Editing a nanobody against a Paenibacillus DUF3889 protein

The target is a DUF3889 domain-containing protein from an unclassified Paenibacillus, possibly just one domain of it: MYTLLDYKYIGKSNVAPGVVQQQFRFWVKKDGAEFPLIVSIRYDPVTEKVFTILMEQENRGTLRIL

The starting nanobody, numbered sequentially along its chain: EVQLVESGGGLVQAGGSLRLSCAASGSISEILEMGWYRQAPGKQRVVVASITNGGRTKYSNSVKGRFTISRDNAKNTVYLQMNSLKPEDTAVYYCWLFHILGKDYWGQGTQVTVSS

The two are predicted to dock like this:
């Protein structure tokens, strides 16, 4: 389980009709280690339904879909 | 559709204390950070203190050592304990919430007045 220590907003973009992507850099703690993740959230901007959340560790890619 | 309900403001003598509370309700999943801003007459709204979902706190230099922010994640409530209050702390204090979808939410504000 990840504990969120801090975050920084990277940006937002339209990636397809009806799909917006928000991106953050998170600083997290897991199993005693602290490290950055790039978190990408794709969602419907009208309904605010989240389609996917992709998390990638910056020193390597790690995919997790909610 | 997040609602923020503030309480605890008022009039206090210099050197006194107040505790502000802000409860969040509505579509409150995935809150990244909550906190307090203040706006003095004729000034811009500025950050006072904030706390992340993971409990990391930040304070403006003008309130460090006097103010303490805390949160109760189960109640989605943030508190600001304000000690050693000074006339320059007089302002409208706004609860603030930042959601993972990049949206800011603000309370209606609560007046804090510190008399000398």
């Amino acid at each position: 389980m990840y504990t969120l220590l801090d975050y920084k907003y990277i940006g937002k973009s339209n990636v397809a009709p009806g799909v917006v992507q928000q991106q953050f850099r998170f600083w997290v703690k897991k199993d005693g280690a602290e490290f950055p993740l790039i978190v990408s959230i794709r969602y419907d901007p009208v309904t605010e339904k989240v389609f996917t959340i992709l998390m990638e560790q910056e020193n390597r890619g790690t995919l997790r879909i909610l | 559709e997040v609602q923020l309900v503030e309480s605890g403001g008022g009039l206090v003598q210099a050197g006194g204390s107040l505790r502000l509370s802000c409860a969040a309700s509505g579509s409150i999943s995935e809150i990244l950070e909550m906190g307090w801003y203040r706006q003095a007459p004729g000034k811009q709204r500025v950050v006072v203190a904030s706390i992340t979902n993971g409990g990391r706190t930040k304070y403006s230099n003008s309130v460090k050592g006097r103010f303490t922010i805390s949160r109760d994640n189960a109640k989605n409530t943030v508190y600001l304990q304000m000690n050693s209050l000074k006339p320059e702390d007089t302002a409208v204090y706004y609860c603030w919430l930042f959601h993972i979808l990049g949206k800011d939410y603000w309370g209606q504000g609560t007046q804090v007045t510190v008399s000398s």

Every structure and binding outcome here is computed, and none comes from a measurement.

The first mutant changes E to Q at position 33 in the nanobody's CDR1, removing a negative charge. The starting design, our baseline, has no reliable pose, so E33 has no known partners. Taken alone, the edit is predicted to weaken binding. The pose stays uncertain, leaving no contacts to explain why, and E33 is kept.

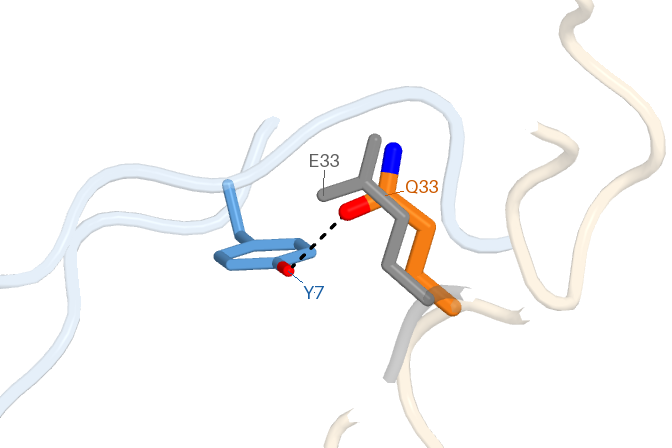
E to Q at position 33 near target Y7, with the old side chain in gray, the new one in orange and the target in blue, as in all the close-ups. The close-ups each come from a single predicted structure, whose polar contacts are dashed; the text goes by what most predictions agree on, which may be fewer bonds.

Next door, L to F at position 32 puts an aromatic ring in place of a leucine whose contacts are equally uncertain. The predicted verdict is that it destabilizes binding. This mutant also fails to dock convincingly, so the cause is unclear and L32 stays.

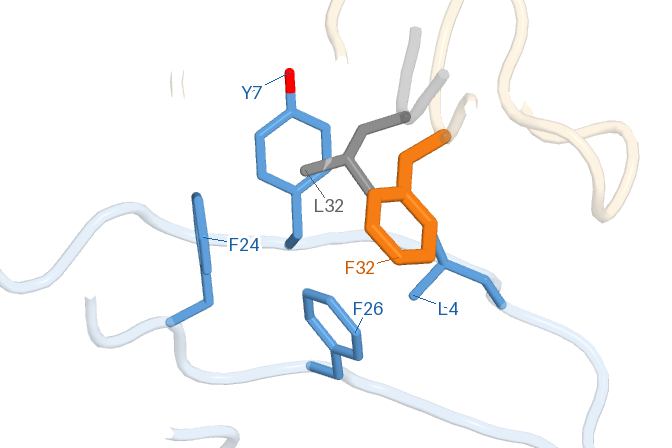
L to F at position 32, with target L4, Y7, F24 and F26.

In CDR3, H to T at position 99 replaces a histidine, also without dependable contacts, with a smaller, branched residue. Against the target, this makes for a better predicted binder and a new baseline. A credible pose appears, yet T99 only grazes the target's F24. It may help indirectly, by shaping the loop.

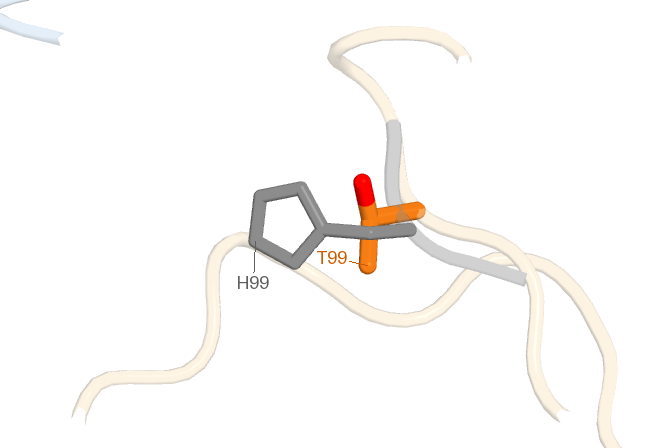
H to T at position 99, with no target residue close enough to draw.

G to S at position 54 adds a side chain in CDR2, where the glycine makes a backbone-to-backbone hydrogen bond with the target's L4. This mutant is expected to bind less tightly than the baseline. Serine still bonds to L4's backbone, but the backbone pairing is gone and the nanobody's R56 leaves target L5. New hydrogen bonds from the nanobody's L101 backbone and Y105, to target Y43 and E48 respectively, apparently do not compensate. G54 stays.

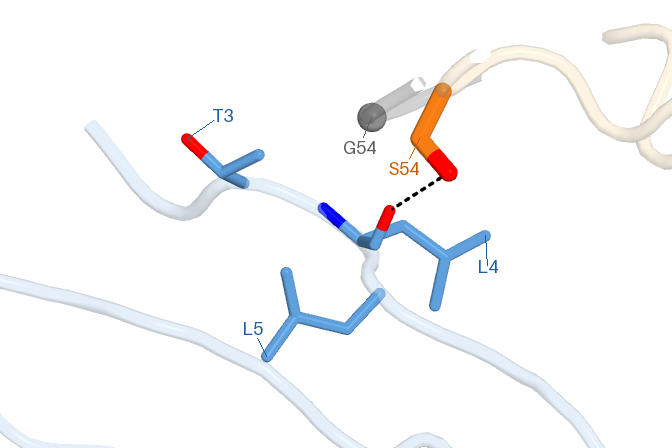
G to S at position 54, with target T3, L4 and L5.

L to A at position 101 shortens a CDR3 leucine that rests against the target's Y43 and E48 while its backbone hydrogen-bonds to Q22. The computed verdict is strongly destabilizing, and the edit is dropped. The model can no longer place the nanobody with confidence, suggesting that leucine's bulk anchors the loop.

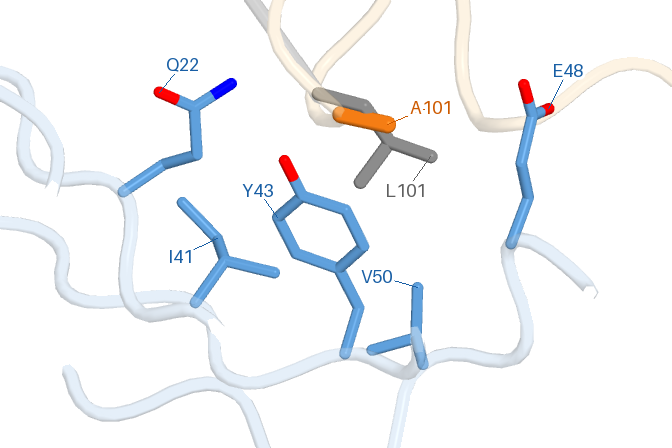
L to A at position 101, with target Q22, I41, Y43, E48 and V50.

G to A at position 102 adds a methyl group where CDR3 only brushes the target's Q22 and F24. It makes for a far better predicted binder and joins the baseline. A102 nestles against target Y9 and Q22. The methyl probably fills a small gap, and alanine may also stiffen the loop.

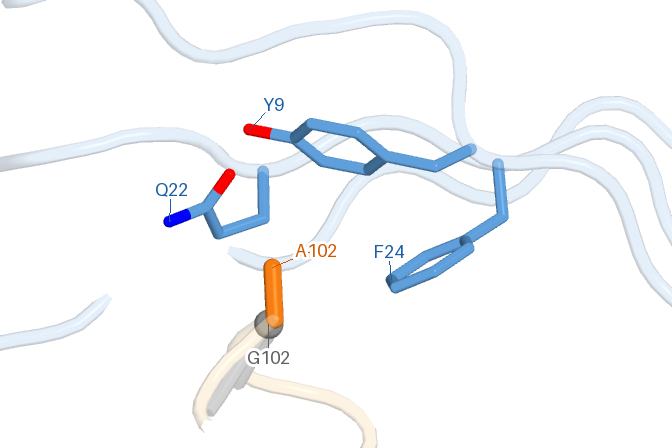
G to A at position 102, with target Y9, Q22 and F24.

I to N at position 100 puts a polar amide in place of an isoleucine lying against the target's F26 and I41. On its own, the edit is predicted to loosen binding greatly. Asparagine merely skims target Q22, F24, I41 and I53. This largely greasy patch likely offers an amide little in return for shedding its water, and I100 remains.

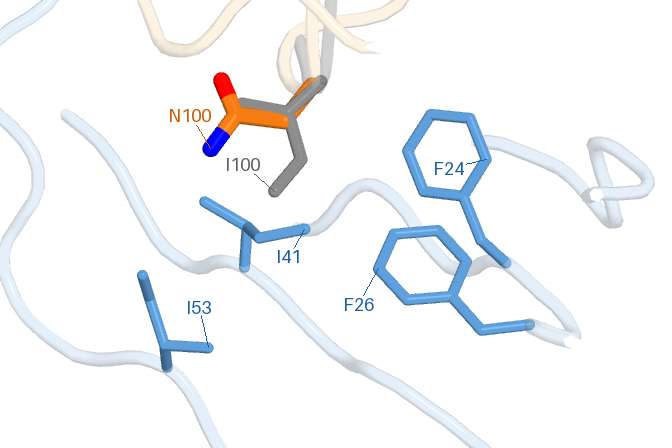
I to N at position 100, with target F24, F26, I41 and I53.

Back in CDR2, G to M at position 54 gives a long, flexible side chain to the glycine paired with the target's L4 backbone. The modelled effect is heavily destabilizing. Methionine leans on target T3 and L4, but the backbone hydrogen bond disappears, and the added packing seems a poor substitute. The baseline is unchanged.

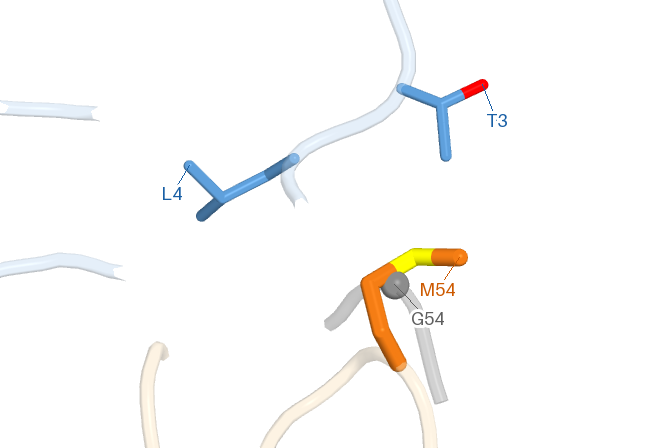
G to M at position 54, with target T3 and L4.

G to I at position 54 tries a branched hydrophobic residue in place of that same hydrogen-bonding glycine. The result is a worse predicted binder, though by less than with methionine. Isoleucine contacts the target's T3, L4 and L5, yet it too gives up the backbone bond, a plausible shared cause. Glycine is retained.

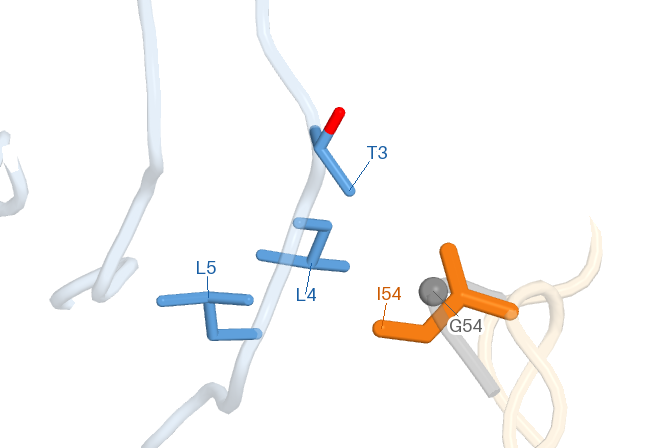
G to I at position 54, with target T3, L4 and L5.

T to V at position 52 swaps a hydroxyl for a methyl on a CDR2 residue in faint contact with the target's L4 and L5. This mutant is expected to bind more tightly, and it becomes the baseline. V52 settles against L4. Valine has nearly threonine's shape, so the gain probably comes from offering that leucine a fully nonpolar neighbor.

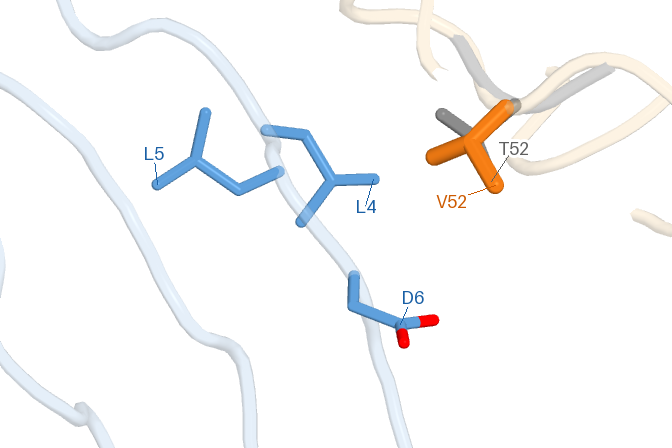
T to V at position 52, with target L4, L5 and D6.

A to G at position 102 removes the methyl that sits against the target's Y9 and Q22, now with V52 in place. The predicted verdict is destabilizing. Glycine returns to glancing contact with target Q22 and F24, supporting the idea that the methyl fills useful space. A102 stays.

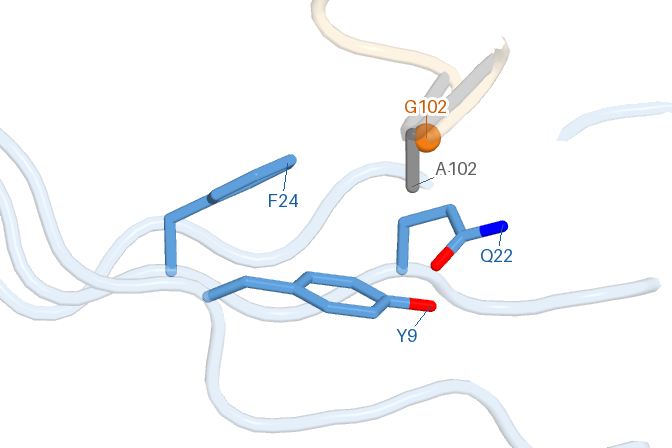
A to G at position 102, with target Y9, Q22 and F24.

G to N at position 54 brings an amide to the spot where glycine's backbone bonds to the target's L4. It makes for a much worse predicted binder and is discarded. Asparagine presses on target L4 and L5 and hydrogen-bonds to their backbone, but the original pairing goes, and the nanobody's L32, V52 and N53 all lose their packing against L4. Making room for the side chain seems to displace its neighbors.

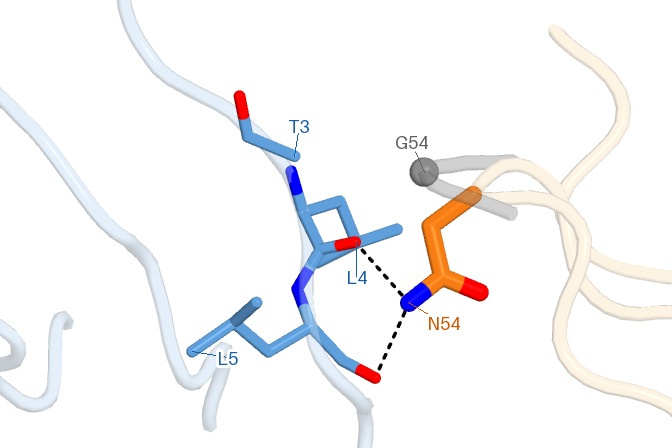
G to N at position 54, with target T3, L4 and L5.

T to L at position 99 enlarges a CDR3 residue that hardly reaches the target's F24. By itself, the edit is predicted to weaken binding sharply, so T99 is kept. Leucine is just as marginal a contact, but the effects spread. The nanobody's K103 gains contact with target E48, while its L32 comes off target L4 and its I100 off F26. With histidine also trailing threonine, this position may need a compact residue to keep the loops arranged.

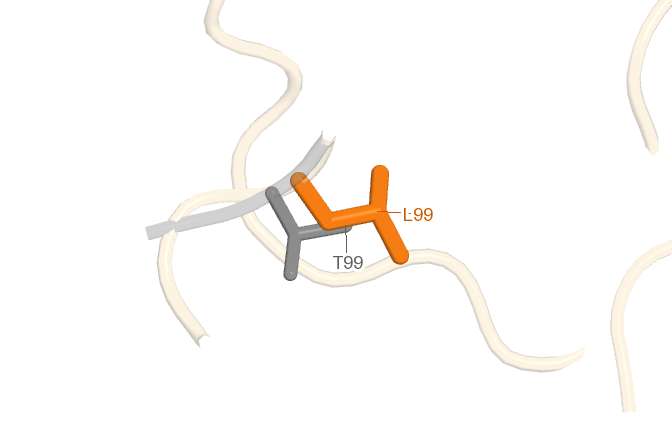
T to L at position 99, with no target residue near enough to show.

I to D at position 100 introduces a negative charge where isoleucine meets the target's F26 and I41. The computed verdict is severely destabilizing, and I100 stays. No trustworthy pose remains. As with asparagine, the likely problem is a polar group facing a hydrophobic patch, here with the added cost of burying a charge.

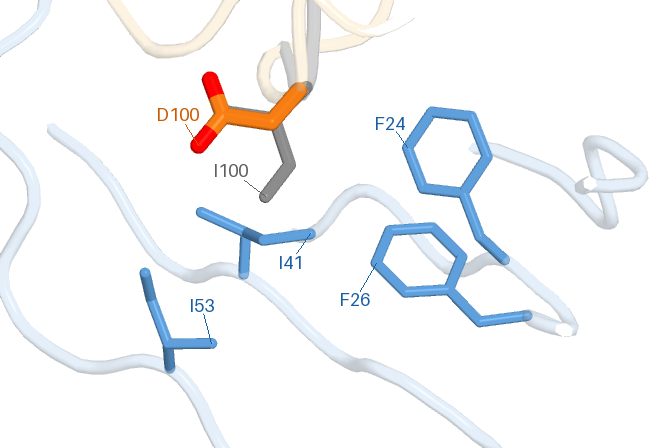
I to D at position 100, overlaid on the earlier design's pose, with target F24, F26, I41 and I53.

R to V at position 56 replaces a CDR2 arginine that forms a salt bridge with the target's D6. Predicted binding is about unchanged, and the baseline keeps its arginine. V56 gives up the salt bridge and lies against target L5 instead, so the hydrophobic contact may roughly repay the lost charge pair.

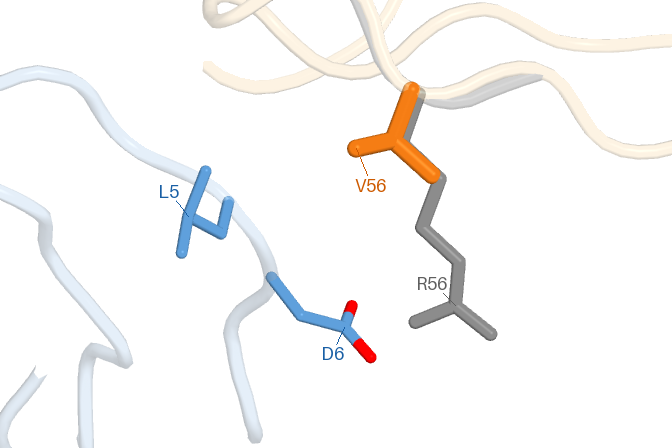
R to V at position 56, with target L5 and D6.

L to S at position 101 puts a small polar residue where leucine contacts the target's Y43 and E48 and bonds through its backbone to Q22. This mutant is expected to bind far less tightly and is set aside. The backbone bond survives, but the side-chain packing is lost, and the nanobody's A102 slips off Q22. As alanine suggested, this position seems to need bulk.

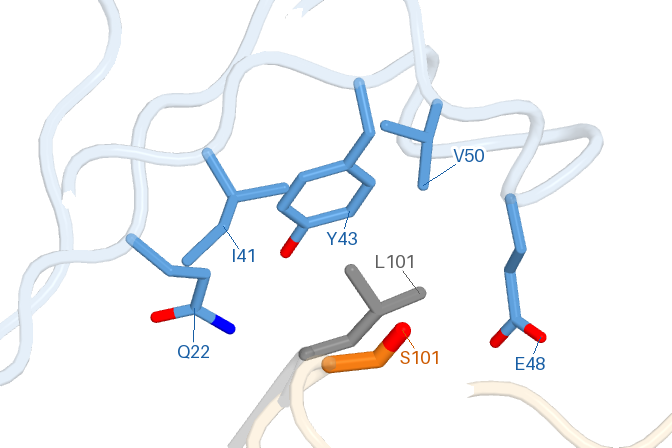
L to S at position 101, with target Q22, I41, Y43, E48 and V50.

A to E at position 102 places a long, charged side chain where the methyl meets the target's Y9 and Q22. The predicted effect is strongly destabilizing, so alanine stays. Glutamate touches and hydrogen-bonds to Y9, and the nanobody's K103 gains packing against target E48, but the fit against Q22 is lost. The site probably suits something smaller and uncharged.

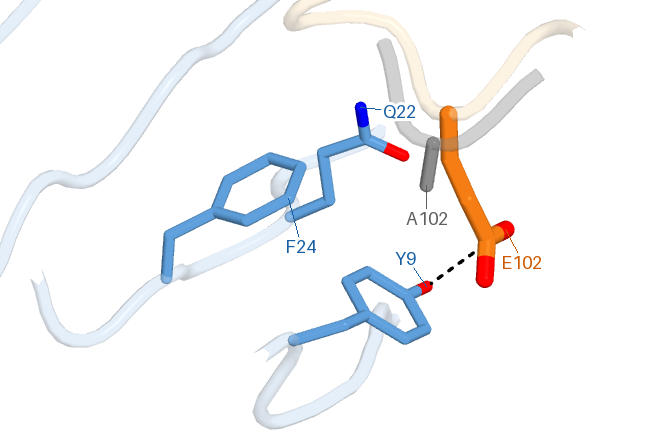
A to E at position 102, with target Y9, Q22 and F24.

The best design carries three edits: H to T at position 99, G to A at position 102 and T to V at position 52. It has a confident modelled interface and is predicted to bind far better than the start.

Its sequence is: EVQLVESGGGLVQAGGSLRLSCAASGSISEILEMGWYRQAPGKQRVVVASIVNGGRTKYSNSVKGRFTISRDNAKNTVYLQMNSLKPEDTAVYYCWLFTILAKDYWGQGTQVTVSS

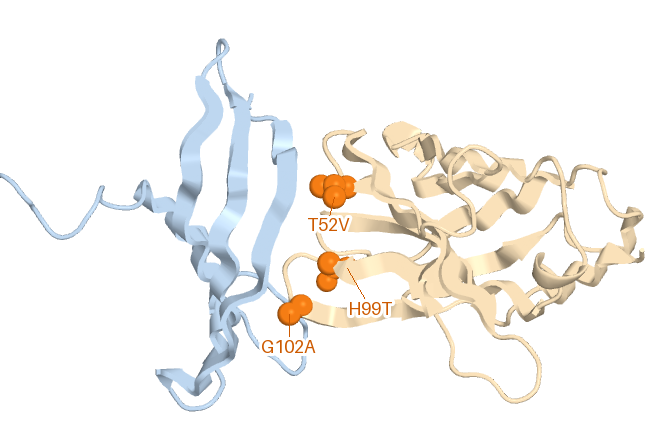
The final complex, with the target in pale blue, the nanobody in pale orange and the side chains that differ from the start as orange spheres.

The predictions favor a binder that covers this target's largely hydrophobic strand surface with well-fitted nonpolar side chains. In CDR3, that means isoleucine at 100 against target F26 and I41, leucine at 101 against Y43 and E48, and a small alanine at 102 against Y9 and Q22. Compact threonine at 99 appears to support them. In CDR2, the models prefer valine at 52 against target L4, and glycine at 54 to pair with L4's backbone. Position 56 accepts either arginine or valine.

The final model also has the nanobody's L32 against target L4, Y7, F24 and F26, and its E33 hydrogen-bonded to Y7, although both were edited only while the pose was uncertain. Other nanobody contacts were never tested directly: N53 on target L4, F98 on Y7 and F24, and salt bridges from K58 to D6 and K103 to E48.

The predictions argue against adding a side chain at 54, bulk at 99, polarity at 100, a small residue at 101, and either glycine or a long acidic residue at 102. A new hydrogen bond is a poor trade in these models when it costs the packing around it.